The target was a DUF423 domain-containing protein from Fungi incertae sedis.

Here was its sequence: MPSNVLLKAAAILGGTSIGLCSYGSHSIKNIQGITERQIESWSTASKYQQFGALSLLCLYSISKTSAIKPKRISLSATLIFSGTLMFSGSIYLLVLNKDRFKFLGPVTPIGGLAMMAGWFALLF

And here was the starting antibody Fv, numbered sequentially along each chain: VH: EVQLVQSGAEVKKPGSSVKVSCKASGYTFIFYMLSWVRQAPGQGLEWMGVILSLLAQINYAQKFQGRVTITADESTSTAYMELSSLRSEDTAVYYCARDEGGNGETLDYWGQGTLVTVSS VL: NFMLTQPHSVSESPGKTVTISCTRSSGSIKRSAVQWYQQRPGSAPTTVIYENYKRASGVPDRFSGSIDSSSNSASLTISGLKTEDEADYYCQSEGDIRYSLVFGGGTKLTVL

Predicted complex (target, then binder):
Amino acid sequence: MPSNVLLKAAAILGGTSIGLCSYGSHSIKNIQGITERQIESWSTASKYQQFGALSLLCLYSISKTSAIKPKRISLSATLIFSGTLMFSGSIYLLVLNKDRFKFLGPVTPIGGLAMMAGWFALLF
Amino acid sequence: EVQLVQSGAEVKKPGSSVKVSCKASGYTFIFYMLSWVRQAPGQGLEWMGVILSLLAQINYAQKFQGRVTITADESTSTAYMELSSLRSEDTAVYYCARDEGGNGETLDYWGQGTLVTVSS
Amino acid sequence: NFMLTQPHSVSESPGKTVTISCTRSSGSIKRSAVQWYQQRPGSAPTTVIYENYKRASGVPDRFSGSIDSSSNSASLTISGLKTEDEADYYCQSEGDIRYSLVFGGGTKLTVL
């Protein structure tokens, strides 16, 4: 990911995660048949989106130094960004309408693995 | 079409072990949880454990902890449940069932069941 | 873990309505979704209700599910009872441990 895209991605994920967290604290309870476990899943999704956003912001700051090769930063950022969208995004959609978005069930763990891989890519 | 095909009926002696297989088809095996549930004659359903191959996650019901081993072979899309130190009380039909994913809440497809008889 | 308690048996005449209860012993019934399975003798269980109230594909609308927070229970209601509804019924929800399952004790429905 180019450096200017990285900062914008971090800002968008961070800002929207706060809005989604607020929805998960209040209005989500209006969904018919919502379970306590689904409310918890939404909270987890918004927390991991915040984590992903902060991770991208940190990578942006690091990209302004010579500490890590640009290729590794780009690989790590791409994996964390895409993994965050897959993990948190799939959970949000599954909570909002599980029947319509059932096909996203496998996307959640794939997203988690992608985020993990993005962090470990910094070791190489 | 999703299918779960289990191994055939078995007769075992007390103290031995049994290993039941469950071959899955019609879906991507590693992305879905697979539970094992048993039912003794005239009794209710009893959950034994679950595996999610993608994350190498295995959970066992406390009652079976130490006696049950659930494994999977991803190359053949086959799950296995092994129950050791068999007693007559372990005589039951053993089912594998796919969890619909997400929160692990619904068993949407069931195997045909495998009768295991433990007798002297 | 908690227990899901069902009546051992219920009976009712054809054309009438029956309700099978499923009471959770600890924690809220709203904690996780409740499923209902139908099992005929010699067959594997099949899903009739999932996510508290949703009917599985091919299940008639005379089957319905509900949750009652005040009694901490779920209910399966079968209206217009038919002899083909005679079966064992199990409720189920996710246990306290993630990905674990808890089954109710089962209810034998007899249609007289």

Every structure and every effect on binding here was computed, and none was tested by experiment.

## Variant 1: light-chain K30N

We began with light-chain K30N, at a lysine whose backbone hydrogen-bonded to that of target E36. The prediction was no gain, no loss, so the starting design remained our reference, the best design so far. Asparagine kept the bond, probably because a link between backbones asks little of the side chain.

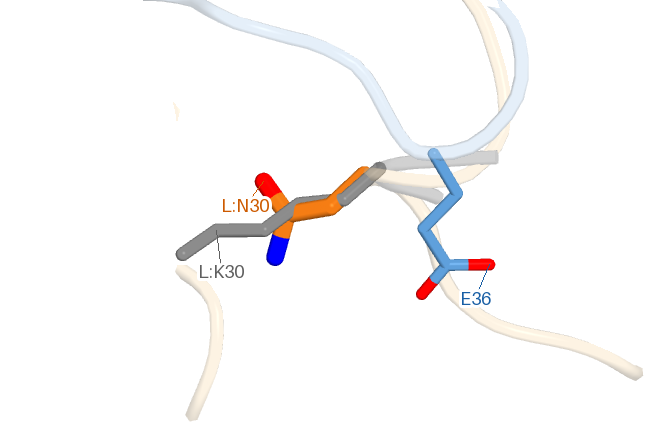
Light-chain K30N beside target E36, with the old side chain in gray, the new one in orange and the target in blue. These views use one predicted model apiece and draw its polar contacts as dashes; some don't hold up in repeat predictions, and the text doesn't count them.

## Variant 2: heavy-chain F31V

Heavy-chain F31V shrank a residue that rested against target P106 and I110. It was likely on par with the reference and was not kept. Valine reached only the proline, which suggested that the isoleucine contact was dispensable.

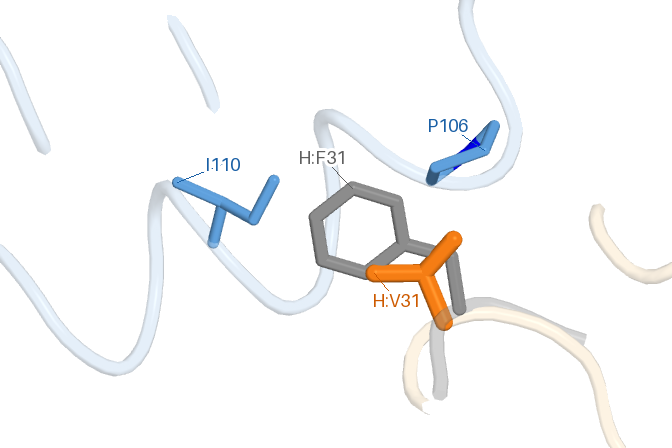
Heavy-chain F31V beside target P106 and I110.

## Variant 3: light-chain R31Y and R98Y

Next, two light-chain arginines became tyrosines. R31 had lain against target E36 and R37, with a backbone hydrogen bond to the latter and a salt bridge to target E40. Both it and light-chain R98 sat near the like charge of target R37.

The call was that predicted binding fell sharply, and the pair was dropped. The model could not place this variant reliably, so there were no contacts to read. Losing the salt bridge may have outweighed any relief from repulsion.

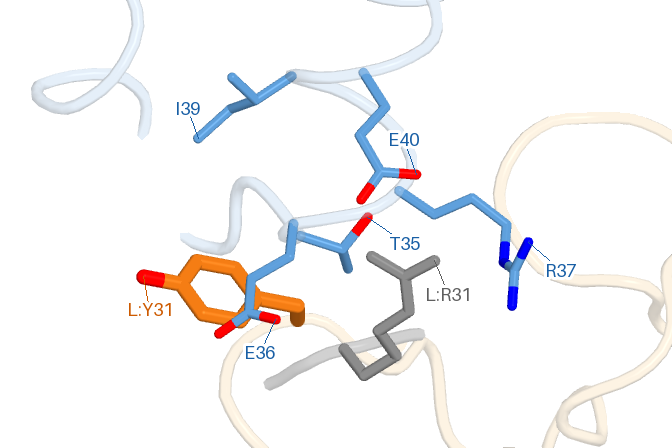
Light-chain R31Y, laid onto the reference pose, near target T35, E36, R37, I39 and E40.

## Variant 4: light-chain R31Q and R98G

Light-chain R31Q and R98G replaced the same arginines near target R37 with smaller, neutral residues. This variant was a drop, predicted to bind far worse, and again its placement was uncertain. Bulky and compact replacements had both fared badly, hinting that at least one arginine mattered.

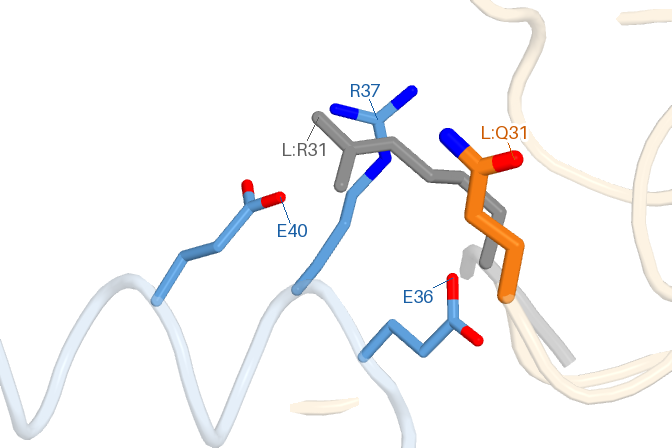
Light-chain R31Q with target E36, R37 and E40.

## Variant 5: light-chain S28N

Light-chain S28N lengthened a serine that only grazed target E36. Binding was predicted to match the reference, which stayed. Asparagine leaned on that glutamate and hydrogen-bonded to it, while light-chain R98 met target R37. Perhaps the new bond merely replaced one with water.

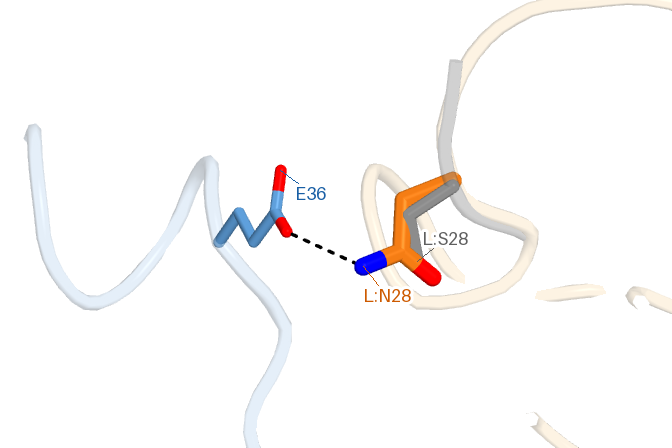
Light-chain S28N beside target E36.

## Variant 6: heavy-chain E105D and light-chain G95Y

Heavy-chain E105D shortened a residue that brushed target R37, and light-chain G95Y put a ring on a glycine whose backbone hydrogen-bonded to that arginine. Here, computed binding went down, and the reference stood.

The aspartate formed a salt bridge with target K98, but the tyrosine found no lasting partner. Light-chain Y53 picked up target Q32 and G33, and light-chain D96 met target R37. Meanwhile, heavy-chain Y32 lost target P106, and heavy-chain L54 lost target P109 and L113. The lost backbone bond and nonpolar contacts may have outweighed the gains, though neither change was tested alone.

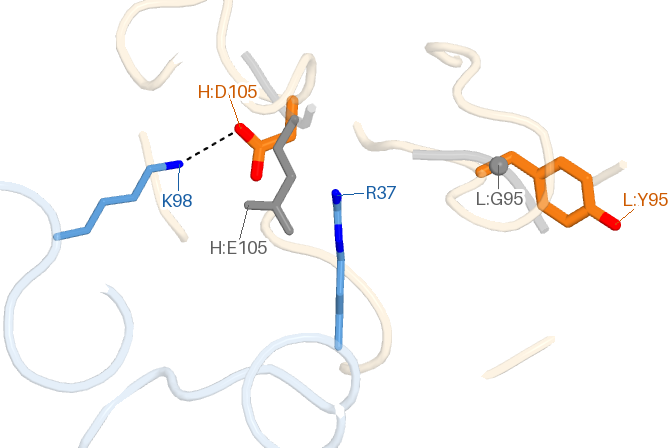
Heavy-chain E105D and light-chain G95Y with target R37 and K98.

## Variant 7: heavy-chain F31L

Heavy-chain F31L replaced the ring beside target P106 and I110 with a branched side chain. The model gave neither gain nor loss, so the reference held. Leucine kept both contacts, suggesting that they did not require a ring. A new salt bridge from heavy-chain E100 to target K98 brought no evident benefit.

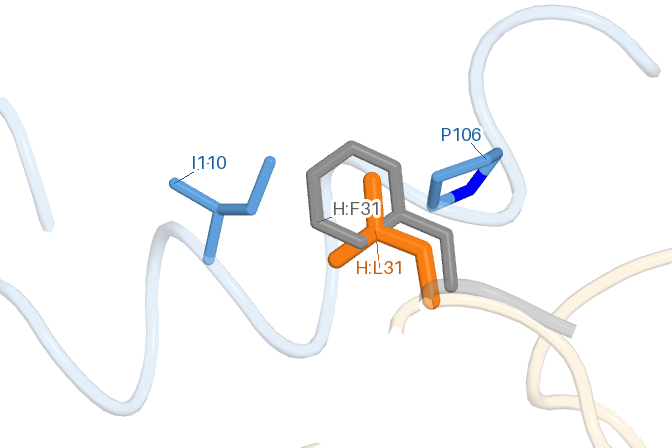
Heavy-chain F31L beside target P106 and I110.

## Variant 8: heavy-chain F31Y and light-chain N52Y

Heavy-chain F31Y added a hydroxyl to that same ring, while light-chain N52Y enlarged a residue that scarcely reached target G33. This was predicted to be a better binder, and it became the reference.

Heavy-chain Y31 kept target P106 and I110, and light-chain Y52 lay across target G33 and T35. Light-chain Y53 gained target Q32 and heavy-chain L55 gained target P109, although heavy-chain L54 lost target L113. Glycine leaves its backbone open to a flat ring, a plausible source of the improvement, but the credit belonged to the pair.

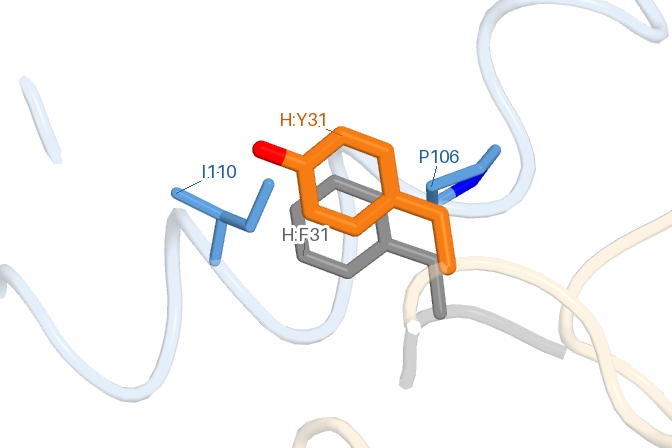
Heavy-chain F31Y beside target P106 and I110.

## Variant 9: heavy-chain L55F

Heavy-chain L55F enlarged a leucine nestled against target P109 and L113. The call on modelled binding was flat, and leucine stayed. Phenylalanine touched the same residues, so either hydrophobic side chain seemed to serve.

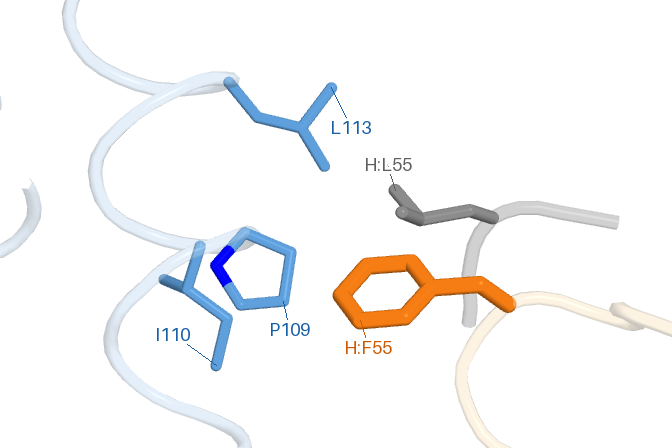
Heavy-chain L55F with target P109, I110 and L113.

## Variant 10: heavy-chain L52Y

Heavy-chain L52Y changed a leucine with no consistent target contact. This variant was a keeper, predicted to bind better, and became the reference. Tyrosine only skimmed target P106 and P109, while heavy-chain L54 settled against target P106. Aromatic rings suit prolines, but with so light a touch, the benefit may have come from repositioning the loop.

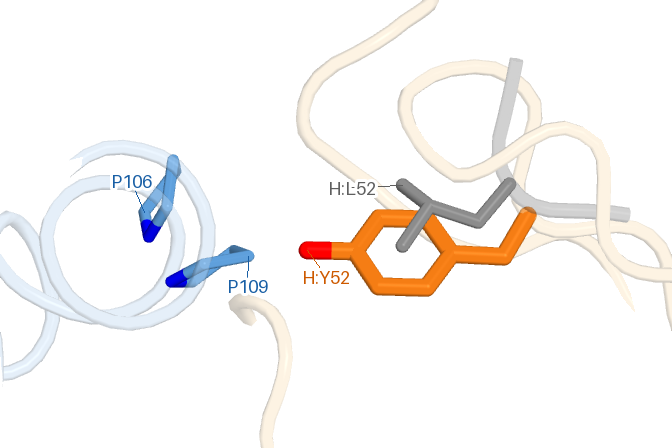
Heavy-chain L52Y near target P106 and P109.

## Variant 11: light-chain S32F and Y50D

Light-chain S32F replaced a serine just within reach of target T35 and R37. With it came light-chain Y50D, at a framework tyrosine that pressed on target D99 and hydrogen-bonded to it. The result was expected to be a poorer binder and was set aside.

Phenylalanine met target R37, which gained bonds to heavy-chain N103 and E105, moved clear of the charge on light-chain R31 and lost its bond to light-chain G95. The aspartate put a negative charge beside target D99. Trading a hydrogen bond for repulsion probably hurt, though the rearranged arginine contacts could have contributed.

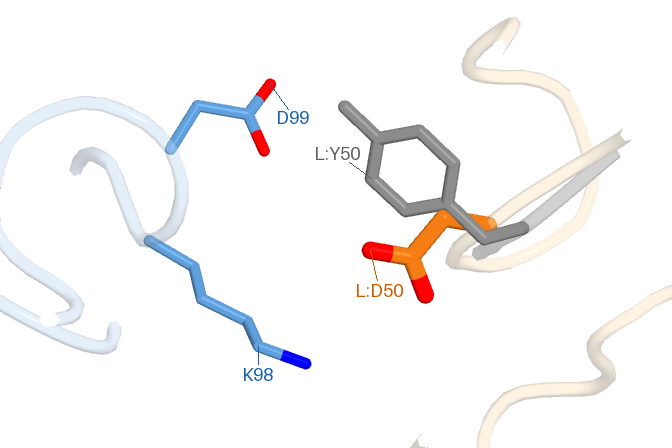
Light-chain Y50D near target K98 and D99.

## Variant 12: light-chain Y53F

Light-chain Y53F removed the hydroxyl from a tyrosine that rested on target Q32 and hydrogen-bonded to its backbone. Predicted binding came out flat, leaving the reference in place. Phenylalanine lost the bond but covered target Q32 and G33, so the ring seemed sufficient.

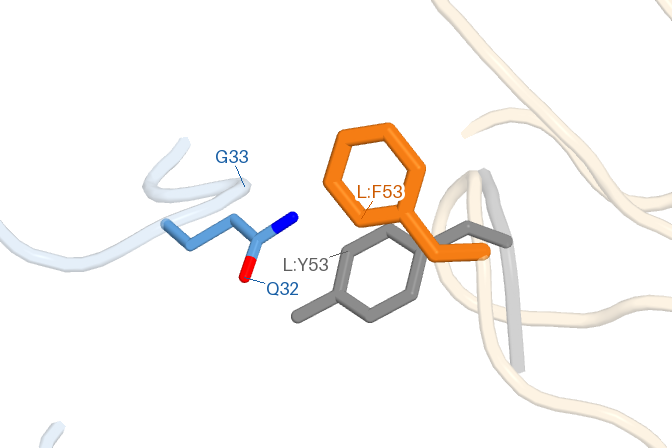
Light-chain Y53F beside target Q32 and G33.

## Variant 13: light-chain Y52F

Next door, light-chain Y52F took the hydroxyl off the ring covering target G33 and T35. No gain or loss was predicted, and tyrosine stayed. Both contacts survived, again suggesting that the ring did the work. Light-chain R31 also gained a salt bridge to target E36, without apparent reward.

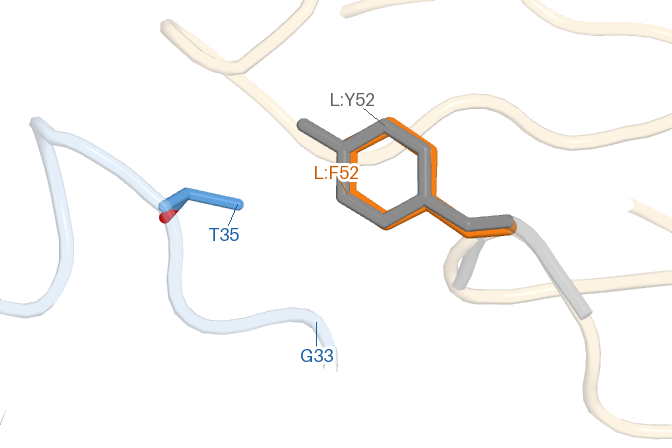
Light-chain Y52F beside target G33 and T35.

## Variant 14: heavy-chain F29L and light-chain R31A

Heavy-chain F29L altered a residue with no stable target contact, while light-chain R31A trimmed the arginine paired with target E40. This variant was predicted to bind less well than the reference and was discarded.

Leucine also found no stable contact. Alanine kept the backbone bond to target R37 and escaped its repulsion, but lost the salt bridge. That loss fitted every variant lacking this arginine, although each carried a second change, and here leucine might have disturbed its own loop.

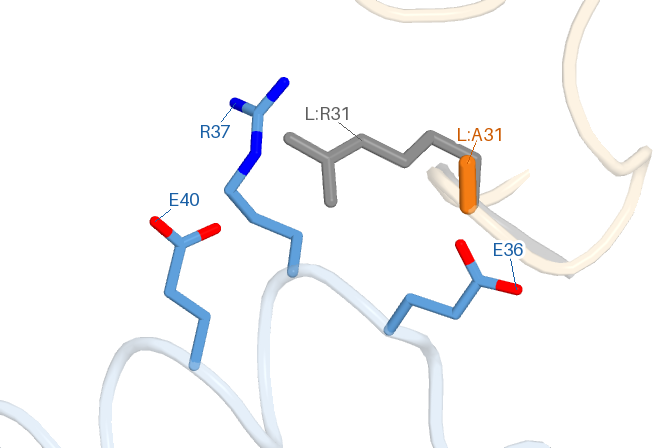
Light-chain R31A with target E36, R37 and E40.

## Variant 15: heavy-chain D99N

Heavy-chain D99N neutralized an aspartate that had no regular contact with the target. The call was that computed binding went up, giving us a new reference.

Asparagine made no such contact either, so the effect appeared indirect. Target K98 gained a hydrogen bond from heavy-chain N103 and contact with light-chain E51. Light-chain R31 formed a salt bridge with target E36, while heavy-chain L54 lost target P109. Removing the charge may have let the third heavy-chain loop settle against the lysine.

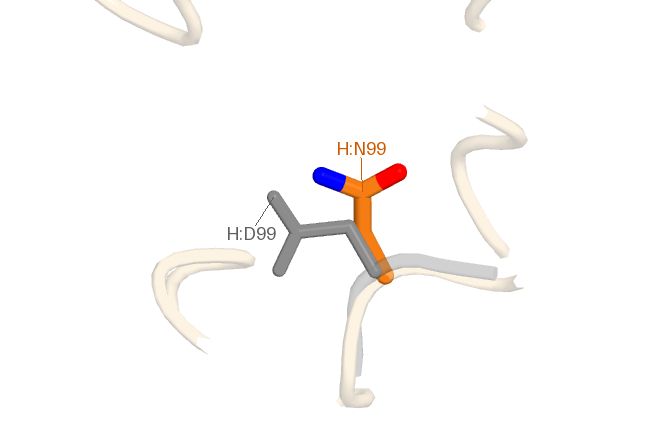
Heavy-chain D99N, with no target residue close enough to draw.

## Variant 16: heavy-chain Y31K and light-chain Y50H

Heavy-chain Y31K replaced a ring resting on target P106, and light-chain Y50H replaced the tyrosine hydrogen-bonded to target D99. This one was a drop, expected to bind worse.

Lysine still met the proline, and heavy-chain E100 gained contact with target K102, but histidine hardly reached target D99. Both variants lacking light-chain Y50 had lost ground, which pointed to its bond, though a charge beside the nonpolar proline may also have cost something.

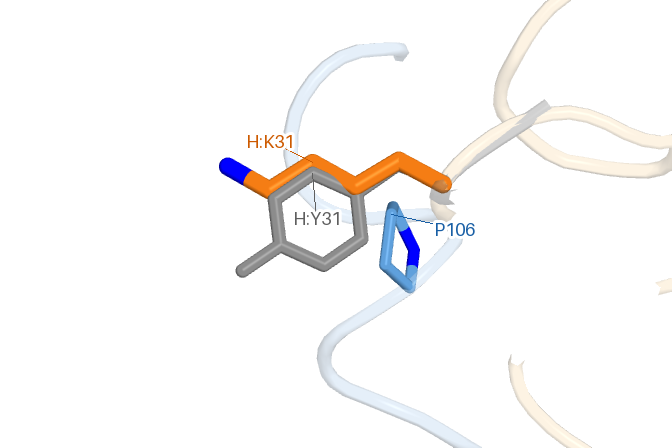
Heavy-chain Y31K beside target P106.

## What the predictions favored

The best design overall was variant 15, carrying heavy-chain F31Y, L52Y and D99N with light-chain N52Y. It was predicted to bind far better than the start, with a confidently modelled interface.

Here was its sequence: VH: EVQLVQSGAEVKKPGSSVKVSCKASGYTFIYYMLSWVRQAPGQGLEWMGVIYSLLAQINYAQKFQGRVTITADESTSTAYMELSSLRSEDTAVYYCARNEGGNGETLDYWGQGTLVTVSS VL: NFMLTQPHSVSESPGKTVTISCTRSSGSIKRSAVQWYQQRPGSAPTTVIYEYYKRASGVPDRFSGSIDSSSNSASLTISGLKTEDEADYYCQSEGDIRYSLVFGGGTKLTVL

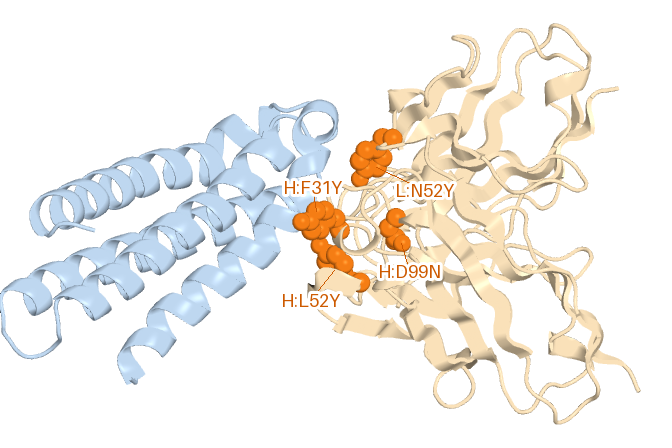
The whole final complex, with the target in pale blue, the binder in pale orange and side chains that differ from the start as orange spheres.

So what did this target want? Around target E36, R37 and E40, the predictions favored complementary charges from light-chain R31 and E94, alongside backbone hydrogen bonds from light-chain K30, R31, G95 and D96. Target K98 was met by acidic heavy-chain E100 and light-chain E51, plus polar heavy-chain N103. Away from direct contact, neutral asparagine beat aspartate at heavy-chain position 99. Target D99 took a hydrogen bond from light-chain Y50 and a salt bridge from light-chain K54.

Elsewhere, the models favored rings and nonpolar surface. Tyrosine or phenylalanine served at light-chain positions 52 and 53, over target Q32, G33 and T35. Near target P106 and P109, heavy-chain positions 31 and 55 tolerated different hydrophobic residues, heavy-chain L54 added contact, and heavy-chain position 52 preferred tyrosine to leucine.

The predictions argued against replacing light-chain R31 or Y50, or adding bulk at light-chain G95, although each of those warnings came from changes made in pairs.